# Covering a greasy, acid-dotted surface: a minibinder against an ester cyclase

The target is an ester cyclase from Actinomycetota, and the sequence shown may be one domain of it. The site poses a mixed chemical problem. Much of it is nonpolar, with aliphatic, methionine and aromatic side chains that favor being covered by other nonpolar groups. Scattered among them are acidic residues, which favor a positive charge or a hydrogen bond. A binder has to serve both without putting the wrong group in the wrong place.

The structures and the changes in binding described here are a computational model's output; none of them has been observed in an experiment.

Target sequence: MADALALHRKMFEVVIARDYDGLRALLHPDYVYMTSDGVEQKGADAAVAVPETYFAAFPDMAFEFPHEHAVSDSVSIIEFNASGTHTGPLGDIPATGKRASVHICNVIEVRDGLIYREREYFDTMPMLQQLGIA

Starting binder, 92 residues: MPRRLNRRERRAARKILKEARPLIRKFMSEEPKHPVGLRYMFFFYKIDKLFKKYGATKAVKQEVARYVYKVLSKKYPSEAHIVRRFADFLVQ

The two are predicted to dock like this:
């Protein structure tokens, strides 16, 4: 029973569809999100805020999934590439018109059939360099 | 080891810090609207705009970044590594 990877794929499906109610429905009540900065952020609002912000900035954002790892029934790892053109605002950062591509390692832990933990590892600085910021 | 600022650079640093202080104050006083990494990204974007506005040399960027790091890392010690990373990125 490969529940973690199946759930992980469902997570990306609803995110790509901008189905944020669907995303919230996949999350455990005690869900915690963390990135490479090591700061934990509790609750589904964190899970929604990140893709919402990036889709606003990169409306054409596209995903490639070169590596998927069914680690166990409760742990899944998906390595993916996200790329797009910066044609909308990225928070306070106005559109640059430049393309960016980022490789991301996304880890989930499953509990009670729901995503209990999500850890996302990527380097923001190459993205900012591609956009000509700093 | 960063070099000491010349007269023109000291003037630029003072002008940048005059405008940066209210940005720092606002960052520290507002309820966060975004996850922490995005909060710092948007804040440091505003600092970089000041670097561009005043034609900051690398030495001036280093001086301002040290001040920003000192203030923010004191307020948010558990996030000091994030502040350091963005500060270093801007100075390069």
């Amino acid at each position: 029973m490969a529940d973690a990877l199946a759930l992980h794929r469902k997570m990306f499906e609803v995110v790509i569809a901008r189905d944020y109610d669907g995303l919230r429905a996949l999350l455990h009540p005690d869900y915690v999100y963390m990135t490479s900065d090591g700061v934990e952020q509790k609750g589904a609002d964190a899970a929604v805020a990140v893709p919402e912000t990036y889709f606003a900035a990169f409306p054409d954002m596209a995903f490639e999934f070169p590596h998927e790892h069914a680690v166990s029934d409760s742990v899944s790892i998906i390595e993916f590439n996200a790329s797009g053109t910066h044609t909308g605002p990225l928070g306070d950062i106005p559109a640059t018109g430049k393309r960016a591509s980022v490789h991301i390692c996304n880890v989930i832990e499953v509990r009670d059939g729901l995503i209990y933990r999500e850890r996302e590892y990527f380097d923001t600085m190459p993205m900012l360099q591609q956009l000509g910021i700093a | 080891m960063p070099r000491r600022l010349n007269r023109r650079e000291r003037r630029a640093a003072r002008k940048i810090l005059k405008e940066a202080r209210p940005l720092i104050r606002k960052f520290m006083s507002e309820e966060p609207k975004h996850p922490v990494g995005l909060r710092y990204m948007f804040f440091f974007y505003k600092i970089d705009k000041l670097f561009k506005k005043y034609g900051a040399t690398k030495a001036v960027k280093q001086e301002v970044a040290r001040y920003v790091y000192k203030v923010l890392s004191k307020k948010y010690p558990s996030e000091a590594h994030i502040v350091r990373r963005f500060a270093d990125f801007l100075v390069q």

The starting binder uses two helices. From helix 2, binder L38 covers target T53 and Y54, M41 and F42 cover the region around target L90, I93 and L128, and Y45 and K46 reach target D92, K46 through a salt bridge. From helix 4, binder H81 and I82 meet target D37, R85 pairs with target D123, and F86 and F89 lie against target M125. This design is the first template. An edit joins the template only when the modelled interaction improves.

## Helix 4 and the tail

What happens when two helix 4 aromatics change together, F86->M + F89->Y?

Prediction: the modelled interaction gets much weaker, and the template stays as it is. In the template, binder F86 rests on target M125, while F89 spans target M125, L128, Q129 and A134. The variant has no placement the model trusts, so its new contacts cannot be read. One inference is that the added hydroxyl at 89 sits poorly among mostly nonpolar neighbors, but the two edits are not separated.

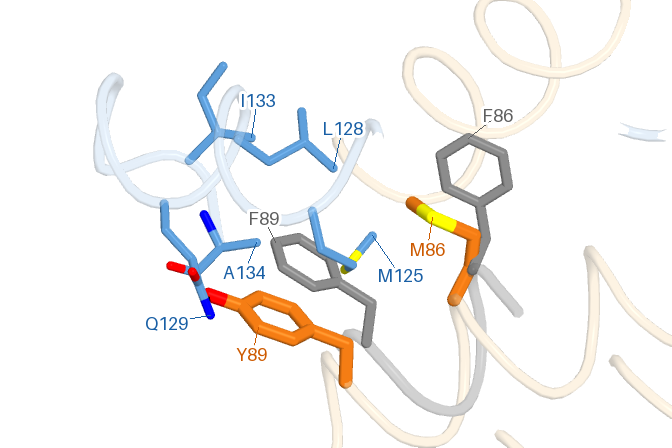
F86->M + F89->Y near target residues M125, L128, Q129, I133 and A134, with the old side chains gray, the new ones orange and the target's residues blue. Dashes in these pictures mark polar contacts in a single prediction; a bond that most other predictions lack is treated as absent in the text.

Now shrink one aromatic and alter the tail: how does F86->A + Q92->L fare?

Prediction: much weaker again, so neither edit is kept. Binder F86 covers target M125 in the template, whereas Q92, in the C-terminal loop, only grazes target Q129. Here too the model finds no reliable pose. Losing the large ring at 86 is a plausible cause, since alanine can cover little of M125, though the tail edit came with it.

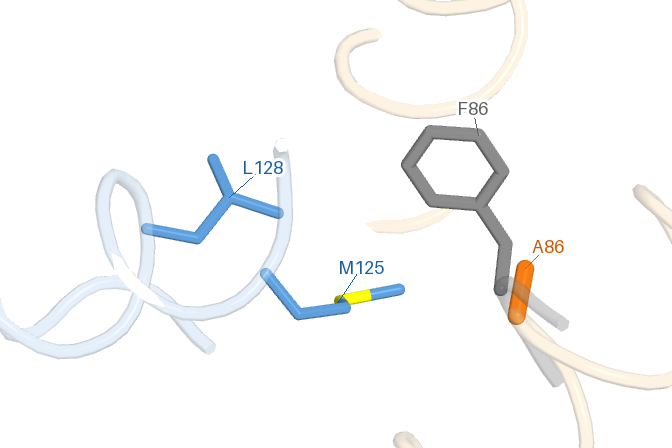
F86->A beside target residues M125 and L128.

## The start of helix 2 and the helix 4 edge

Consider V36->H + I82->Y, one edit at the start of helix 2 and one on helix 4. Does the binder gain?

Prediction: the modelled interaction gets weaker, and the template is unchanged. Binder V36 lies on target V39, and its backbone hydrogen-bonds to target Q41. H36 instead hydrogen-bonds to target Y33, Y54 and E120 and also touches T35 and F122. Y82 stays against target D37, as I82 did. Meanwhile binder L38 loses target T53 and Y45 loses D92. The new contacts at 36 look richer than the old, so the contact list alone does not explain the drop.

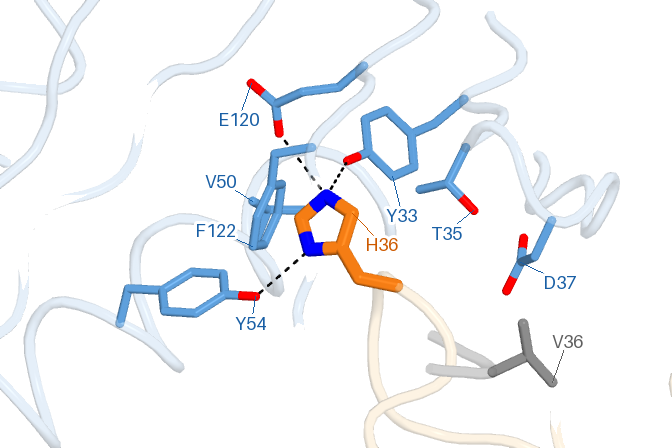
V36->H near target residues Y33, T35, D37, V50, Y54, E120 and F122, with the old binder laid onto the new pose.

What if one positive residue replaces another on helix 4, R85->K?

Prediction: almost nothing changes in the modelled strength, and R85 remains in the template. Binder R85 forms a salt bridge with target D123 and lies on M125. K85 keeps M125 but pairs with target D37 instead. The likely reason is that the positive charge survives and still finds an acidic partner.

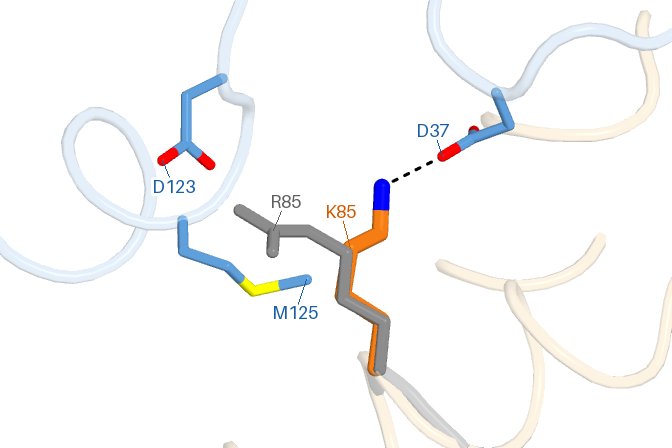
R85->K with target residues D37, D123 and M125.

Next, a helix 4 edit joins a tail edit: what does I82->Y + Q92->H do?

Prediction: the modelled interaction becomes much weaker, and both edits are dropped. Binder I82 sits against target D37 and Q92 hardly meets target Q129, but the variant's own pose is too uncertain to interpret. I82->Y has now appeared in two weakened variants, which suggests that the larger, more polar ring suits this spot poorly. Each time, however, it had a partner.

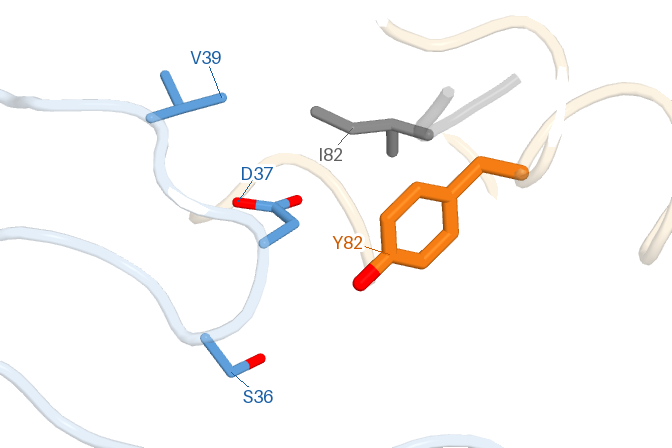
I82->Y near target residues S36, D37 and V39.

Two charged residues now give way to uncharged ones, D48->L late in helix 2 and R85->Y on helix 4. Which way does D48->L + R85->Y go?

Prediction: the strength stays about level, so the template keeps D48 and R85. Binder D48 merely skims target A134, while L48 settles on target I133. Y85 gives up the salt bridge but hydrogen-bonds to target D123 and to the backbone of M125. Elsewhere, binder M41 loses target I93 and M127, and F89 loses L128. These gains and losses may simply offset one another.

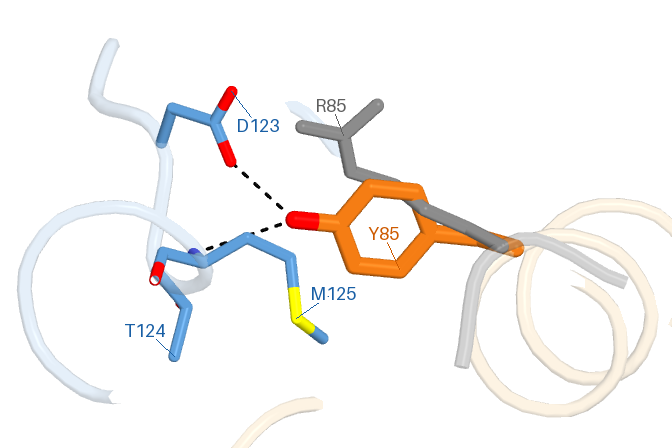
R85->Y with target residues D123, T124 and M125.

Is V36->T + K70->R a useful pair, with one edit at the start of helix 2 and the other on helix 3?

Prediction: no real shift in the modelled interaction, and neither edit enters the template. T36 still covers target V39, although the backbone hydrogen bond to target Q41 is gone. Binder residue 70 has no steady target contact before or after. Threonine is close to valine in size, which probably helps it keep its place on V39.

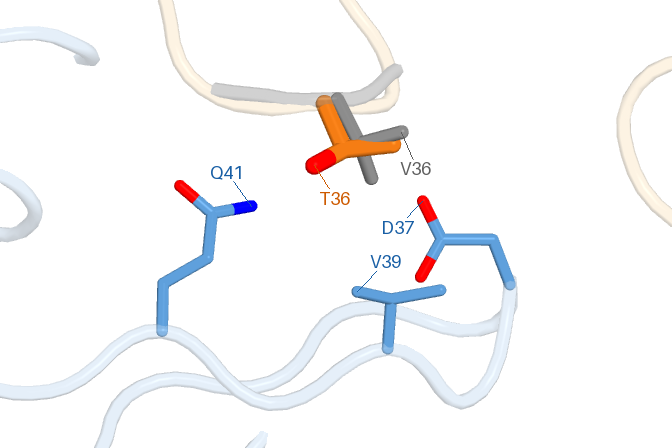
V36->T near target residues D37, V39 and Q41.

## Both ends of helix 2

Binder G37, near the start of helix 2, has no side chain beyond a hydrogen. What does G37->F do?

Prediction: the modelled interaction gets stronger, and F37 joins the template. G37 comes only marginally near target D37. F37 reaches target T35 and F122, and neighboring binder P35 picks up target Y33, while P35 loses A49 and Y45 loses D92. This is a single edit, so the predicted gain belongs to it. The inferred reason is that a large nonpolar ring covers target surface that glycine leaves bare.

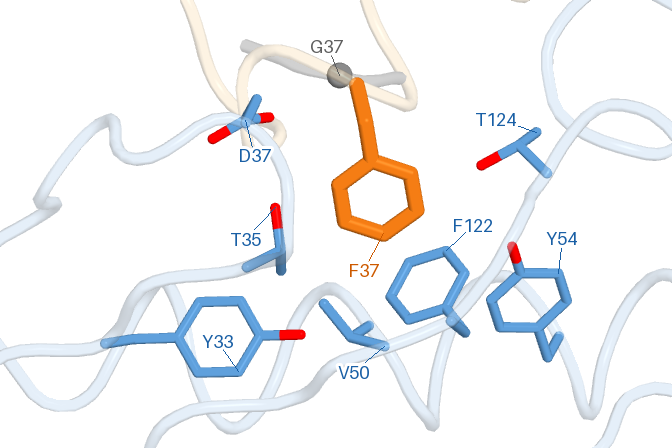
G37->F with target residues Y33, T35, D37, V50, Y54, F122 and T124.

With F37 in place, what follows from V36->T + D48->W, one edit at each end of helix 2?

Prediction: stronger once more, and both edits are carried forward. T36 keeps target V39 and hydrogen-bonds to target Q41. D48 gives up a hydrogen bond to the backbone of target A134, and W48 covers target I133 and A134 instead. Binder F42 and Y45 also gain D92. The broad aromatic surface at 48 probably suits these nonpolar residues better than an acid, but the pair was tested together and the credit stays shared.

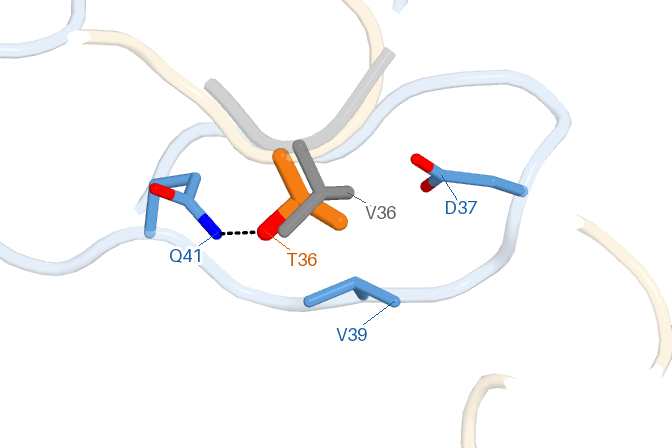
V36->T near target residues D37, V39 and Q41, in the template that carries F37.

## Helix 1 and the middle of helix 2

Does K18->R on helix 1 matter?

Prediction: the modelled strength is essentially the same, and K18 stays. Neither K18 nor R18 holds a steady contact with the target. The edit also preserves the positive charge, so little change is unsurprising.

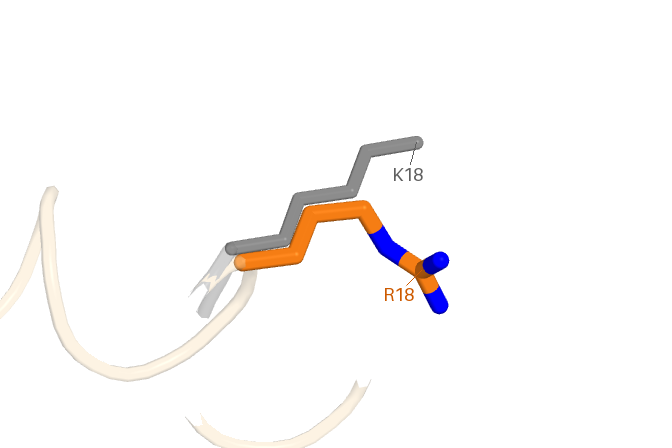
K18->R on helix 1, with no target residue close enough to be drawn.

Can position 37 do without its aromatic ring? The variant is F37->L.

Prediction: little separates it from the template, which retains F37. The phenylalanine touches target T35, V50, Y54 and F122, but the leucine keeps only F122, and binder P35 loses Q41. Despite the shorter contact list, the prediction holds level, perhaps because leucine is still a sizeable nonpolar side chain.

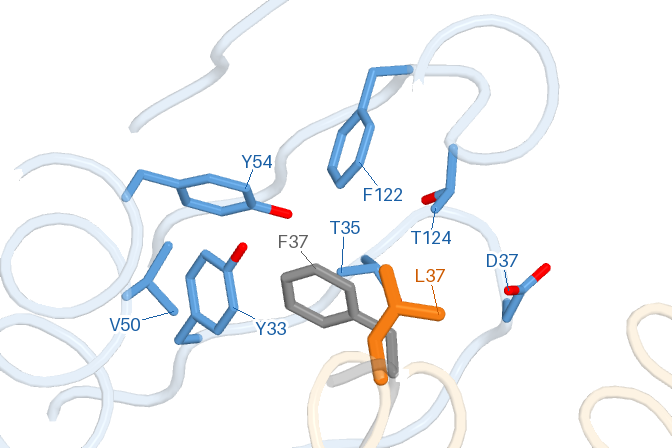
F37->L with target residues Y33, T35, D37, V50, Y54, F122 and T124.

Two nonpolar residues in the middle of helix 2 become polar in L38->Q + F42->R. What should the reader expect?

Prediction: a much weaker modelled interaction, with both edits rejected. In the template, binder L38 covers target T53 and Y54, and F42 covers target L90, G91, D92 and I93. The model cannot place the variant with confidence. A reasonable inference is that polar groups are poor replacements for this nonpolar cover, although the two edits cannot be told apart.

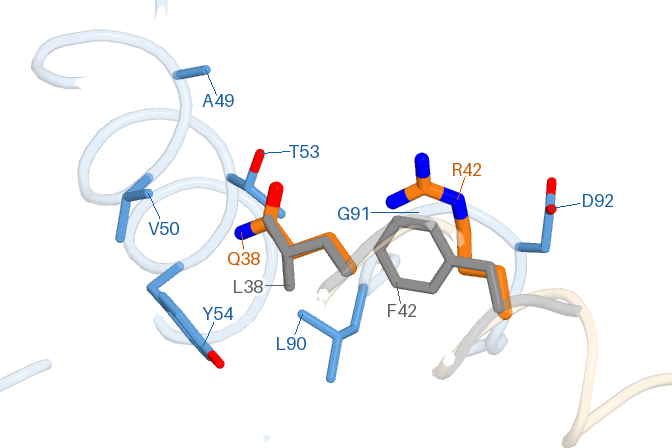
L38->Q + F42->R near target residues A49, V50, T53, Y54, L90, G91 and D92, with the variant laid onto the earlier design's pose.

## The loop before helix 2, and the faces beside it

Binder P35 sits in the loop leading into helix 2. How does P35->A + R85->K compare?

Prediction: the modelled interaction weakens, and the template keeps P35 and R85. P35 lies on target Q41 and V50, whereas A35 only brushes Y33, Q41 and V50, and binder F37 loses V50 as well. K85 preserves both the salt bridge with target D123 and the contact with M125. R85->K alone made little difference in the earlier template, so suspicion falls on the smaller side chain at 35, without proof.

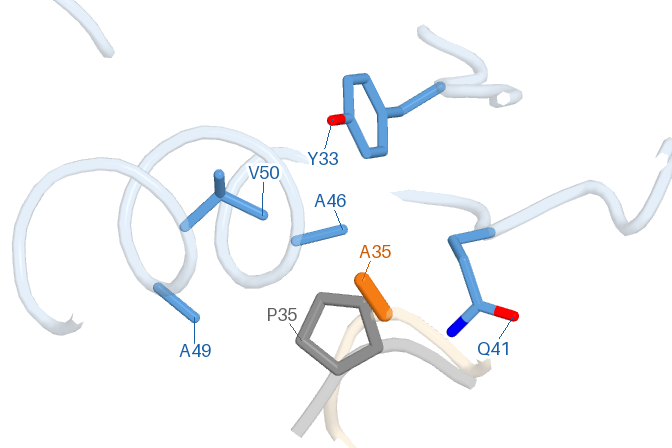
P35->A near target residues Y33, Q41, A46, A49 and V50.

What if the same loop position turns acidic while helix 4 gains a hydroxyl, P35->D + F86->Y?

Prediction: the interaction is modelled as much weaker, and neither edit is adopted. D35 still touches target Q41 and V50, and Y86 still rests on target M125. The one listed loss is the hydrogen bond from binder T36 to target Q41. That seems small beside the size of the drop; a charge placed against nonpolar V50 may contribute, but the contacts do not settle it.

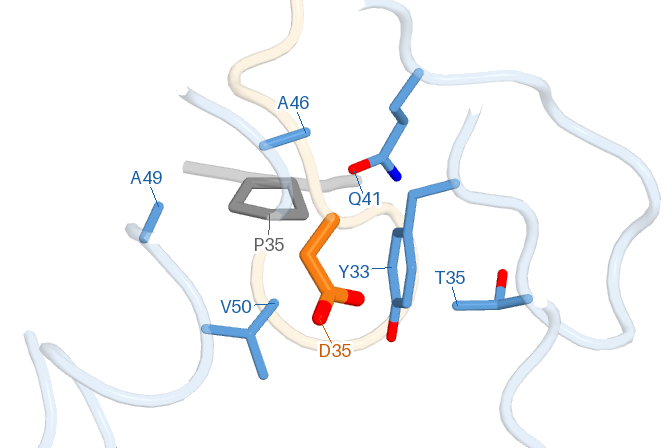
P35->D with target residues Y33, T35, Q41, A46, A49 and V50.

Returning to the middle of helix 2, what does the single edit F42->E do?

Prediction: weaker, so F42 stays. E42 keeps target G91 and D92 and hydrogen-bonds to the backbone of D92, but it loses L90 and I93. It also brings a negative charge close to the negative side chain of D92. That repulsion, added to the lost nonpolar cover, is the likely cost.

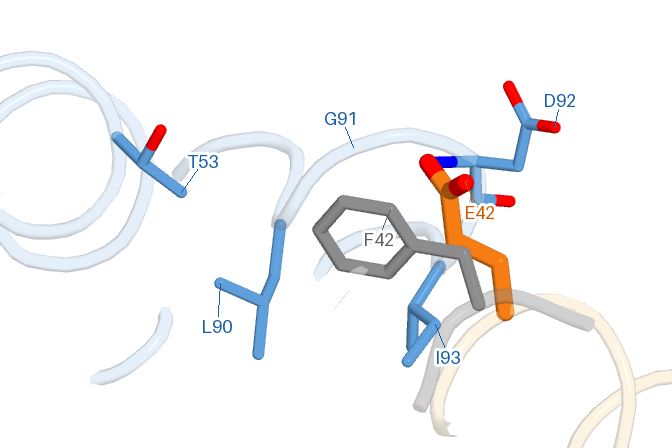
F42->E near target residues T53, L90, G91, D92 and I93.

Now F86->Y returns with a different partner, a loop edit: H34->L + F86->Y. Does the template improve?

Prediction: the modelled interaction gets stronger, and L34 and Y86 both enter the template. L34 makes only glancing contact with target Q41, A49 and T53, where H34 grazed T53. Y86 holds target M125 just as F86 did. Binder F37 gains Y33, while M41 loses T124. These modest changes do not clearly explain the gain, and neither edit can claim it alone.

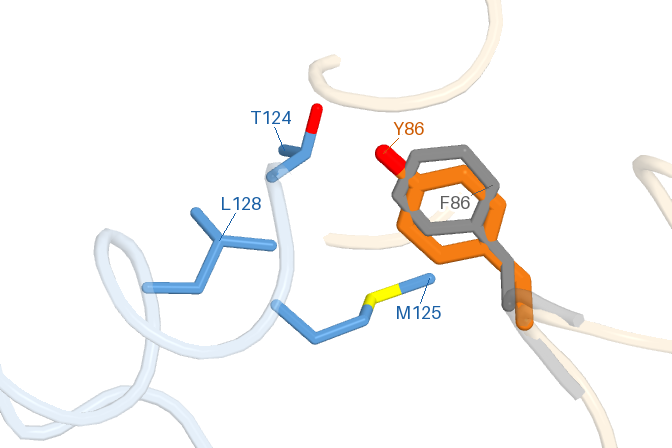
F86->Y with target residues T124, M125 and L128.

## The tail and the helix 2 face

At the tail, does the single edit Q92->E shift the balance?

Prediction: hardly at all, and Q92 remains. The glutamine barely meets target Q129, and the glutamate has no steady target contact. With so little contact to lose, a flat result is reasonable.

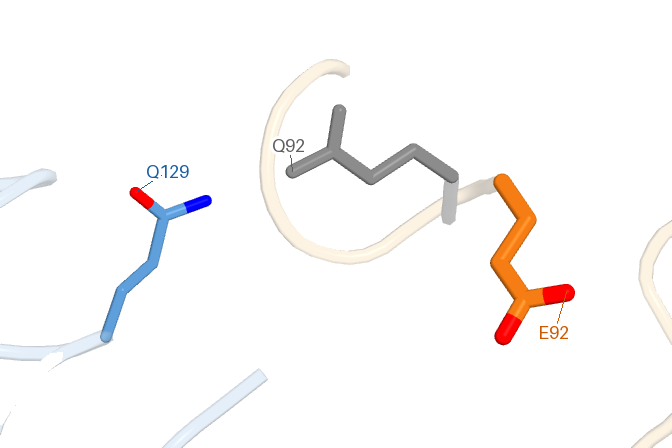
Q92->E near target residue Q129.

What if histidine returns to the loop while helix 2 takes a methionine, L34->H + L38->M?

Prediction: the modelled interaction is about as strong as before, and the template keeps L34 and L38. H34 lies on target T53. M38 holds target T53 and Y54 and adds V50. Binder M41 trades target I93 for T124. Methionine, like leucine, is nonpolar and of similar bulk, which may be why position 38 accepts it.

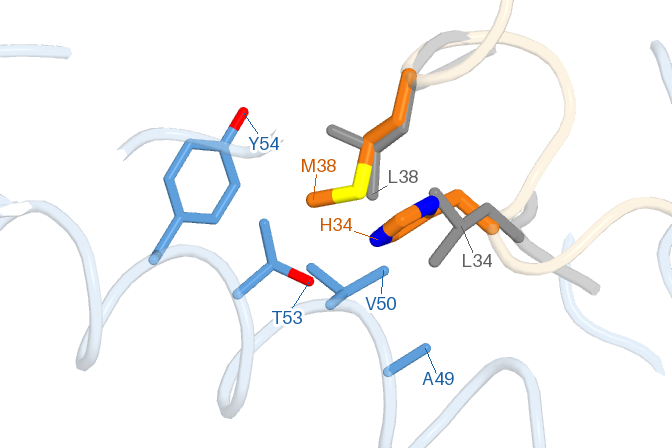
L34->H + L38->M near target residues A49, V50, T53 and Y54.

Finally, a larger aromatic is paired with a much smaller residue further along helix 2: where does F37->W + Y45->S lead?

Prediction: to a much weaker modelled interaction, with neither edit carried forward. W37 hydrogen-bonds to target Y33, keeps T35, V50, Y54 and F122, and adds T124. S45 keeps only target I93, losing D92, P94 and I133, and binder F42 lets go of D92 and I93. The lost bulk at 45 is the more visible deficit, but the pairing leaves the tryptophan's own effect unknown.

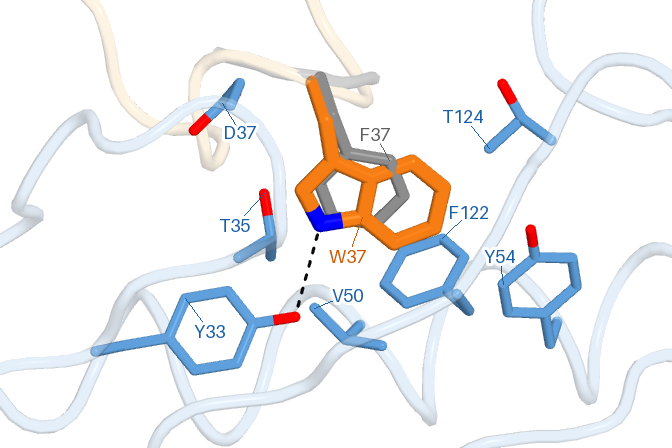
F37->W with target residues Y33, T35, D37, V50, Y54, F122 and T124.

## The design that stands

The best design carries H34->L + V36->T + G37->F + D48->W + F86->Y. Its modelled interaction is much stronger than that of the starting binder, and the model is confident in the predicted interface.

Final binder: MPRRLNRRERRAARKILKEARPLIRKFMSEEPKLPTFLRYMFFFYKIWKLFKKYGATKAVKQEVARYVYKVLSKKYPSEAHIVRRYADFLVQ

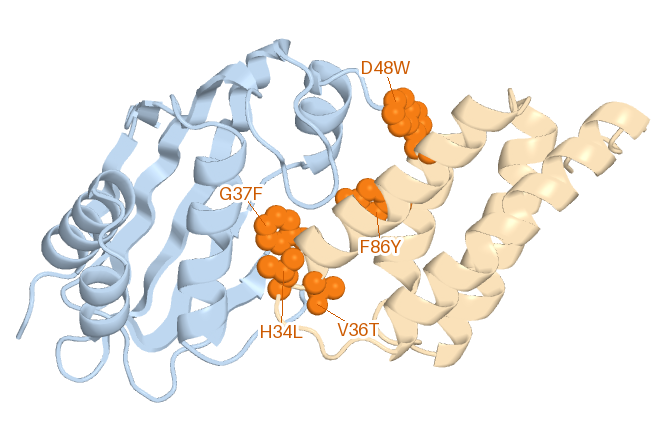
The whole final complex, with the target pale blue, the binder pale orange and the side chains that differ from the start shown as orange spheres.

## What this target wants from a binder

The predictions favor a nonpolar helix 2 face. Position 37 wants a sizeable nonpolar side chain near target T35 and F122: phenylalanine improves on glycine, and leucine does about as well. Position 38 accepts leucine or methionine over target T53 and Y54. Position 42 favors phenylalanine against target L90 and I93; glutamate weakens it, and arginine fails in company with L38->Q. Keeping tyrosine at 45 looks prudent, though its loss was tested only alongside F37->W.

At the edges, tryptophan at 48 appears to suit target I133 and A134, and threonine at 36 is well tolerated, but their gain is shared. Proline at 35 looks worth keeping, since both variants that replace it weaken, each with a second edit present.

On helix 4, position 85 can pair with target D123 through arginine or lysine, and tyrosine may also serve. An aromatic at 86 is favored over target M125, with tyrosine acceptable in the right company. Phenylalanine at 89 and isoleucine at 82 are the cautious choices, as their replacements appeared only in weakened pairs. Positions 18 and 92 offer little leverage in the single edits tried.

Above all, the predictions caution against placing acid beside target D92, or trading nonpolar cover for polar groups in the middle of helix 2. They also show that a longer contact list does not guarantee a stronger modelled interaction.